# Nanobody substitutions against a DUF4325 domain

This site on the DUF4325 domain-containing protein from Nitrosocosmicus mixes exposed β-strands, hydrophobic side chains and acidic groups. A binder has to cover the nonpolar surface without leaving nearby carboxylates or backbone groups short of partners.

Target sequence: MIGMSVVYVEYMKDVFSSTLTMGPDTREELDKTLINVPYTEIILDFSGIKSMSFEFAKEYCSIKNKSNKTVNEVNLPLELMPIMDKASECNSL

Starting nanobody: QVQLQESGGGLVQAGDSLRLSCAASGRTFDIRAMGWFRQAPGKEREFVAGIIFSIDLTHYADFVKGRFTISRDNVKNTVYLQMNSLKPEDTAVYYCAAAIKPKVILLEEEYDYWGQGTQVTVSS

Computed backbone of the complex, before any changes:
Amino acid sequence: MIGMSVVYVEYMKDVFSSTLTMGPDTREELDKTLINVPYTEIILDFSGIKSMSFEFAKEYCSIKNKSNKTVNEVNLPLELMPIMDKASECNSL
Amino acid sequence: QVQLQESGGGLVQAGDSLRLSCAASGRTFDIRAMGWFRQAPGKEREFVAGIIFSIDLTHYADFVKGRFTISRDNVKNTVYLQMNSLKPEDTAVYYCAAAIKPKVILLEEEYDYWGQGTQVTVSS
Repeated sequence: MIGMSVVYVEYMKDVFSSTLTMGPDTREELDKTLINVPYTEIILDFSGIKSMSFEFAKEYCSIKNKSNKTVNEVNLPLELMPIMDKASECNSL
Repeated sequence: QVQLQESGGGLVQAGDSLRLSCAASGRTFDIRAMGWFRQAPGKEREFVAGIIFSIDLTHYADFVKGRFTISRDNVKNTVYLQMNSLKPEDTAVYYCAAAIKPKVILLEEEYDYWGQGTQVTVSS
């Protein structure tokens, strides 16, 4: 089925919680979500996320940049866009 | 706690069009996607089309692209399947399905609720 497009969605609230912060398992869960998934394109749904720490956003962007997957973020709350934008500018871990 | 009711099936001739409807009722606020599957006599049920509500993303099986269109009434939790240029091989029972947390909408096991089906028969 190599030529068949597959729509894959993952839900950030389900993987983590409505509050996105760094914890002991955060990197492992991000690796599973962004790198170790058997699809080449991922839709990440941010519905229901109420807050995101800058530290989480930086780690997320770092792992996303290491991934060879196409990641499309959807439903990111407007109040979280500045944190995500700032984290996406960061090249240092 | 979610009921799905298909309608719009019937007997038509090759080349005709039909529009199927699926109305969801009950506790529908958690439904994130709906899809259409079909099963012809002696065959396994197969994915036809699906839609993810939050982003209006639609996906079609390769065999129906270009002839069928899935759409949604955002207010009523109703989805439609517009079927054009029908062929005898489209003859099947068409099932509506709904999913709470689908990850891969072409997969039957991702769907939590199923309708009873509506028969579509296309004669040559």

Structures and effects on binding all come from calculation, not experiment. Each step changes the parent, the best design so far. Substitutions always refer to the nanobody, and numbering is sequential along each chain.

## Step 1: S54T and K101N

In CDR2, S54 grazes target D45 and N75. In CDR3, K101 lies against target Y11 and forms a salt bridge with D14. Replacing both leaves predicted binding about level, and the parent stays. T54 is as loosely engaged as serine, while N101 loses the bridge, at no evident net cost here.

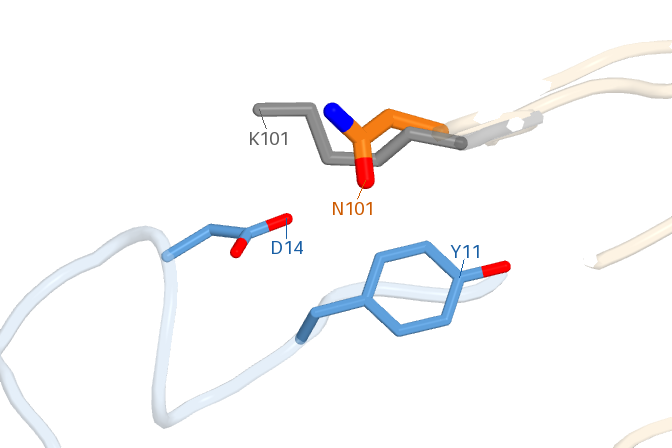
K101N beside target Y11 and D14, with the old side chain gray, the new one orange and target residues blue. Here and below, any dashes link polar atoms that lie close in one sampled model; the discussion ignores those that don't recur across predictions.

## Step 2: K103R and V104A

In CDR3, K103 touches target Y8, pairs backbones with V9 and forms a salt bridge with E10. V104 rests on target Y39. The double substitution is strongly disfavored by the calculation, and no reliable bound structure emerges. Arginine's bulkier tip or alanine's smaller surface could be responsible.

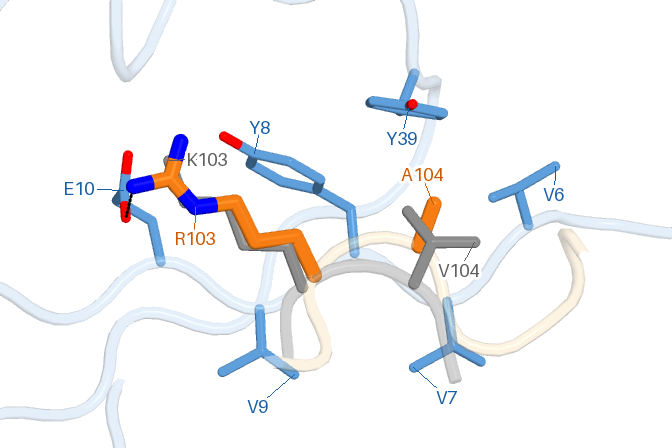
K103R and V104A with target V6 through E10 and Y39.

## Step 3: L106I

L106 in CDR3 sits against target V6. The calculation has no clear preference for isoleucine, so leucine stays. I106 only brushes V6, suggesting that close packing there matters little.

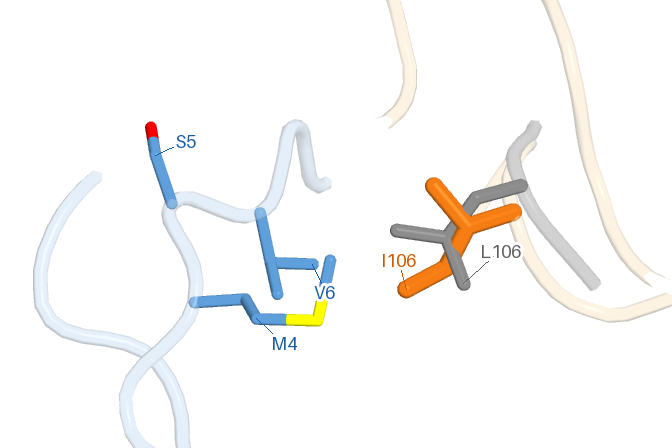
L106I near target M4, S5 and V6.

## Step 4: S54V

S54 makes only glancing contact with target D45 and N75. The valine variant is expected to be a stronger binder and becomes the parent. V54 packs against target V74, a hydrophobic match that probably explains the gain. Nearby, binder I55 leaves V74, R32 eases off target Y11, and H59 shifts its packing from target S5 to V6.

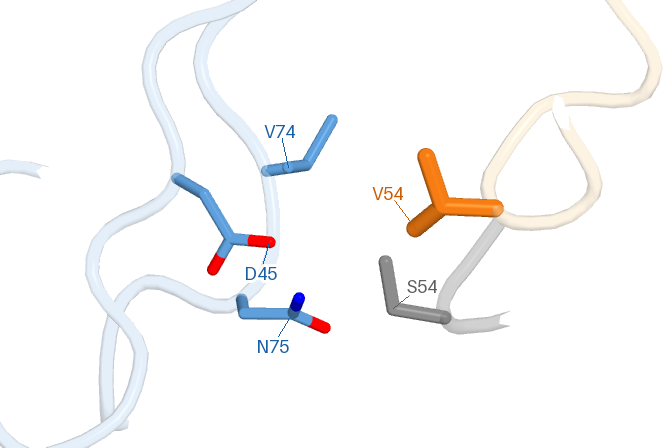
S54V among target D45, V74 and N75.

## Step 5: V54T

Threonine swaps a methyl of V54, which leans on target V74, for a hydroxyl. This is disfavored by the calculation, and valine stays. Like serine, T54 merely skims target D45 and N75. Since threonine and valine are similar in shape, nonpolar character appears to be what counts.

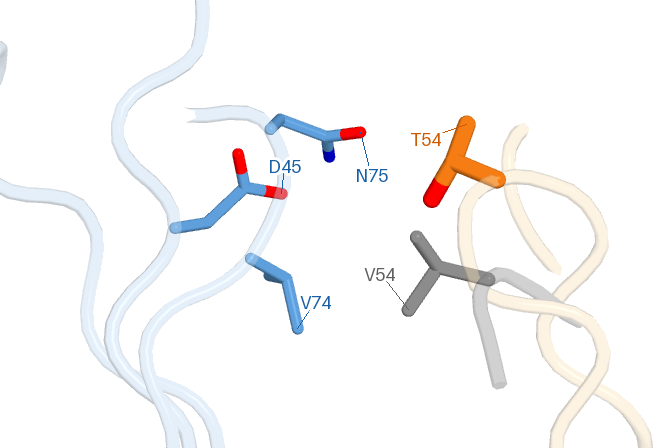
V54T with target D45, V74 and N75.

## Step 6: K101N

K101 touches target Y11 and pairs with D14. Changed alone to asparagine, it gives what is expected to be a much weaker binder. N101 hardly reaches Y11 and loses the salt bridge, the likely cause. Step 1 tolerated the same loss with threonine at 54, so the cost seems to depend on context, for reasons the contacts leave open.

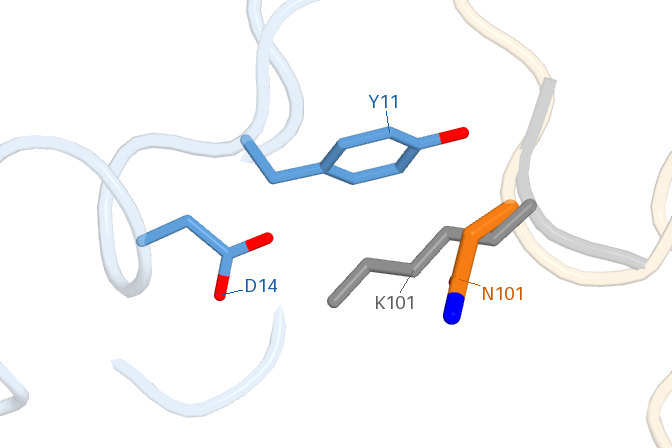
K101N next to target Y11 and D14.

## Step 7: L57N

L57 in CDR2 covers target V7. With asparagine, predicted binding is essentially unchanged, and the parent is kept. N57 hydrogen-bonds to target E41 instead, so a polar contact may compensate for the lost hydrophobic one.

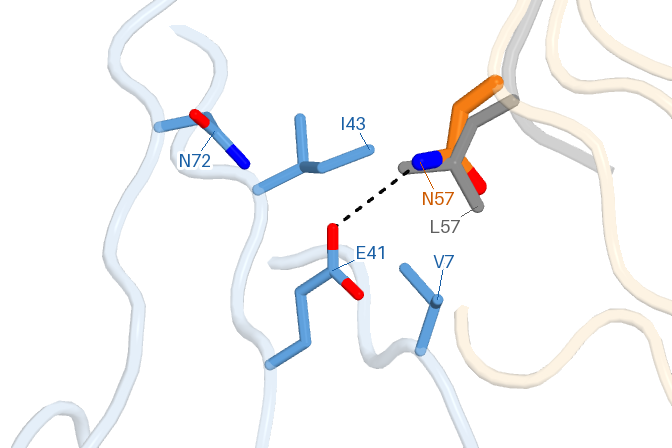
L57N with target V7, E41, I43 and N72.

## Step 8: K103F

Phenylalanine replaces the lysine that contacts target Y8, the V9 backbone and E10. The calculation strongly disfavors it and yields no trustworthy complex. An aromatic ring cannot pair with E10. Because the arginine variant in step 2 also fared badly, lysine's slender shape may matter along with its charge, although V104A confounds that comparison.

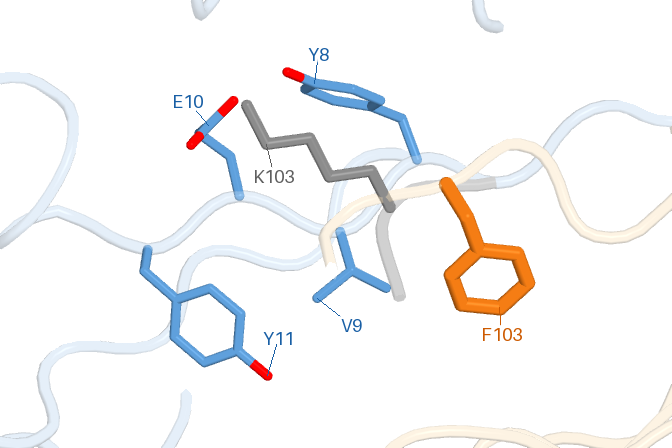
K103F beside target Y8, V9, E10 and Y11.

## Step 9: R32Y

R32 in CDR1 has only a marginal contact with target Y11. Tyrosine is favored by the calculation and is carried forward alongside V54. Y32 packs against target V9, Y11 and D45 and hydrogen-bonds to D45. A ring with a polar tip plausibly suits this patch, where nonpolar surface adjoins a carboxylate.

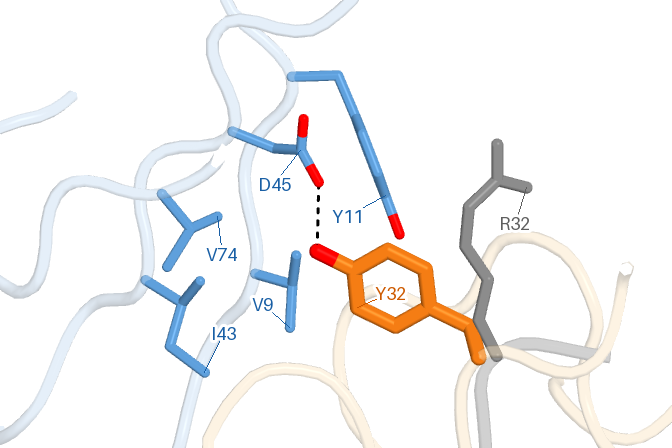
R32Y among target V9, Y11, I43, D45 and V74.

## Step 10: I55K and P102A

I55 in CDR2 lies on target I43 and N72, and the backbone of P102 in CDR3 hydrogen-bonds to target Y11. Changing both is expected to give a far weaker binder. K55 moves to target V74, A102 keeps the backbone bond, and binder L57 loses target V7 and E41. A charge on hydrophobic surface or a loop loosened by losing proline could each contribute.

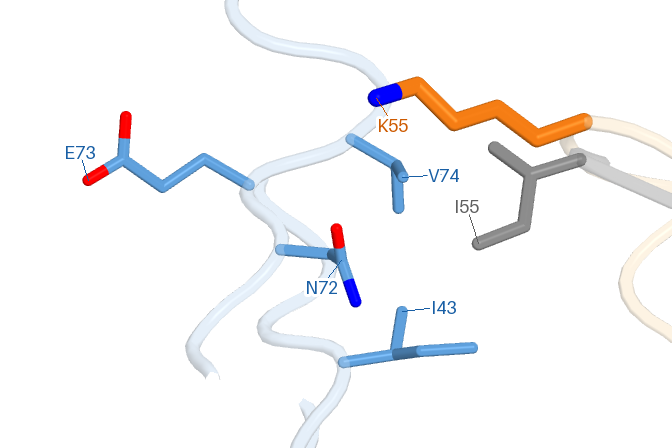
I55K with target I43, N72, E73 and V74.

## Step 11: E108P

E108 in CDR3 has no lasting contact with the target. Proline is neither favored nor disfavored by the calculation and is not adopted. P108 also stays clear of the target, and although binder I105 now packs on target V7, no benefit follows.

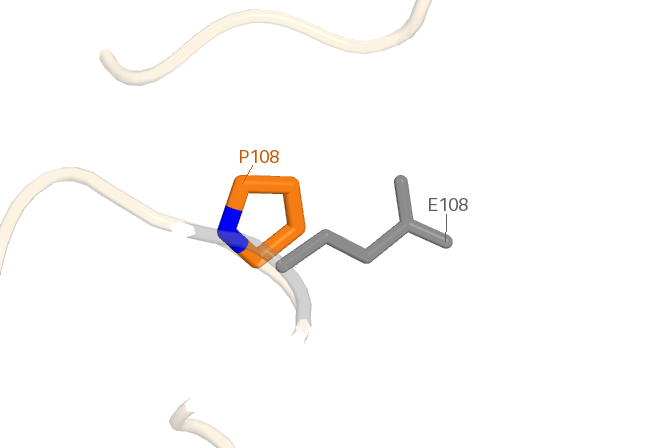
E108P, with no target residue close enough to be drawn.

## Step 12: I105L and L106N

In CDR3, I105 grazes target V7 and L106 rests on V6. The design with both substitutions is expected to be a stronger binder and becomes the parent. L105 packs against target V7 and V9 and forms a backbone hydrogen bond with V7, while N106 still contacts V6. Binder I55 regains target V74, and H59 loses its bond to the target S5 backbone. Extended strand pairing is a plausible explanation, but neither substitution is tested alone.

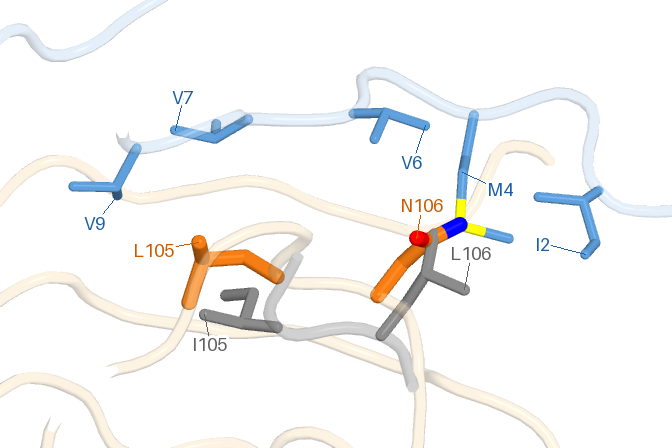
I105L and L106N along target I2, M4, V6, V7 and V9.

## Step 13: Y32K

Y32 spans target V9, Y11 and D45, hydrogen-bonding to the last. Lysine here is heavily disfavored by the calculation. K32 finds no stable contact, even with acidic D45 nearby, and binder I55 and V104 lose target V74 and Y39, respectively. A flexible cation apparently cannot replace the ring's packing.

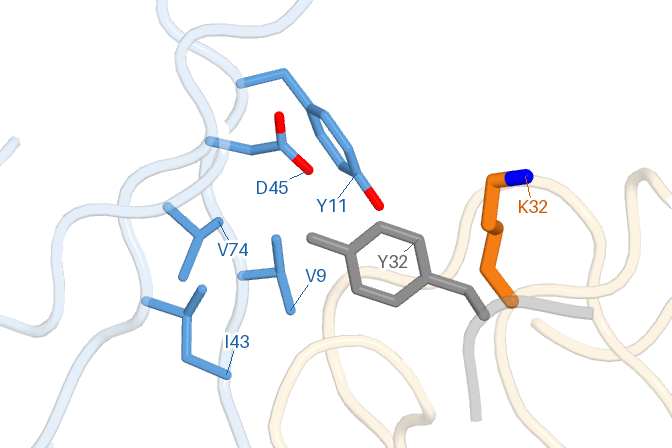
Y32K with target V9, Y11, I43, D45 and V74.

## Step 14: K101N and P102G

K101 contacts target Y11 and bridges to D14, while P102 bonds to Y11 through its backbone. The double variant is expected to be a much weaker binder. Both new residues make backbone hydrogen bonds to Y11, but the salt bridge disappears and binder L105 no longer packs on target V7. The lost bridge could account for this, as in step 6, and glycine's flexibility may add to it.

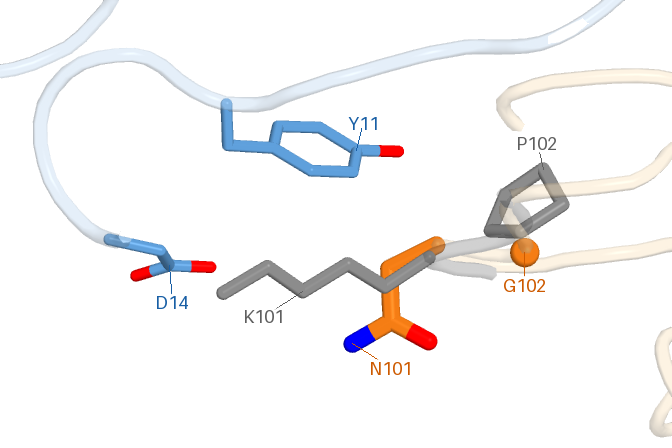
K101N and P102G beside target Y11 and D14.

## Step 15: Y32R

Arginine returns in place of the tyrosine that covers target V9, Y11 and D45. The calculation disfavors the reversion by a wide margin. R32 scarcely touches Y11, and the D45 hydrogen bond is gone. As with lysine, positive charge seems a poor substitute for an aromatic side chain here.

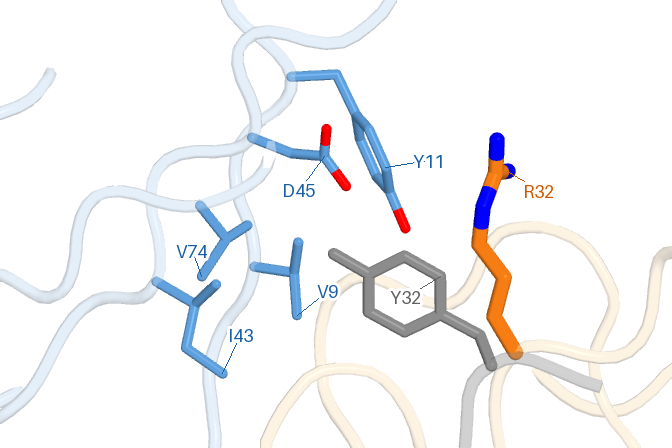
Y32R near target V9, Y11, I43, D45 and V74.

## Step 16: L57K

In this parent, L57 lies across target V7, E41 and I43. Lysine makes little difference to predicted binding, so leucine remains. K57 gives up that packing for a salt bridge with E41, apparently an even trade, much like asparagine's in step 7.

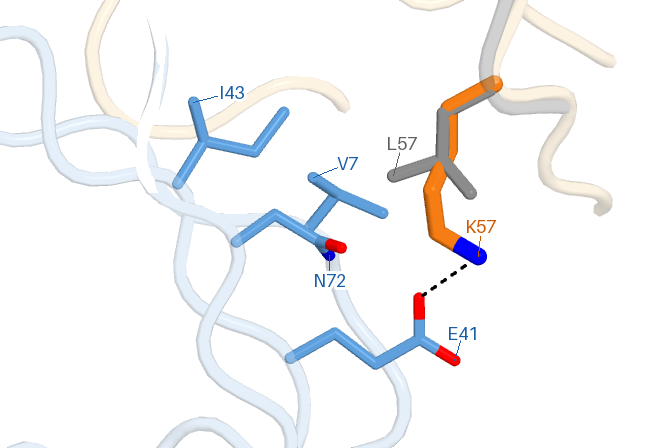
L57K with target V7, E41, I43 and N72.

## What this target wants

The best design comes from step 12 and carries R32Y, S54V, I105L and L106N. It is expected to be a far stronger binder than the starting nanobody, and its interface is modelled with confidence.

Final nanobody: QVQLQESGGGLVQAGDSLRLSCAASGRTFDIYAMGWFRQAPGKEREFVAGIIFVIDLTHYADFVKGRFTISRDNVKNTVYLQMNSLKPEDTAVYYCAAAIKPKVLNLEEEYDYWGQGTQVTVSS

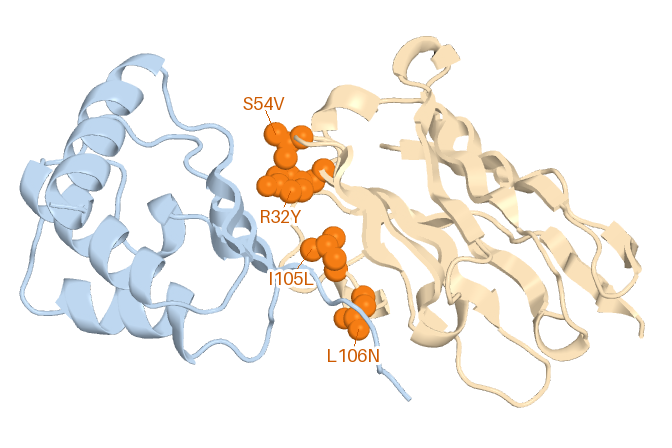
The final complex, with the target pale blue, the binder pale orange and side chains that differ from the start as orange spheres.

The predictions favor a CDR3 that runs along the target strand, with the backbones of binder P102, K103 and L105 bonding to target Y11, V9 and V7, respectively. Lysines at 101 and 103 meet target D14 and E10, V104 covers target Y8 and Y39, and L105 is favored together with N106.

Beside that strand, the predictions favor tyrosine at binder position 32, over target V9, Y11 and D45, and valine at 54, against target V74. Binder I52 and I55 add hydrophobic cover over target I43. Position 57 accepts either leucine or a polar partner for target E41, and 108 tolerates proline.

The calculations argue against lysine or arginine at 32, serine or threonine at 54, phenylalanine at 103, and asparagine at 101 once V54 is present. Changes to I55, P102 and V104 are disfavored only in combinations, so their individual requirements remain open.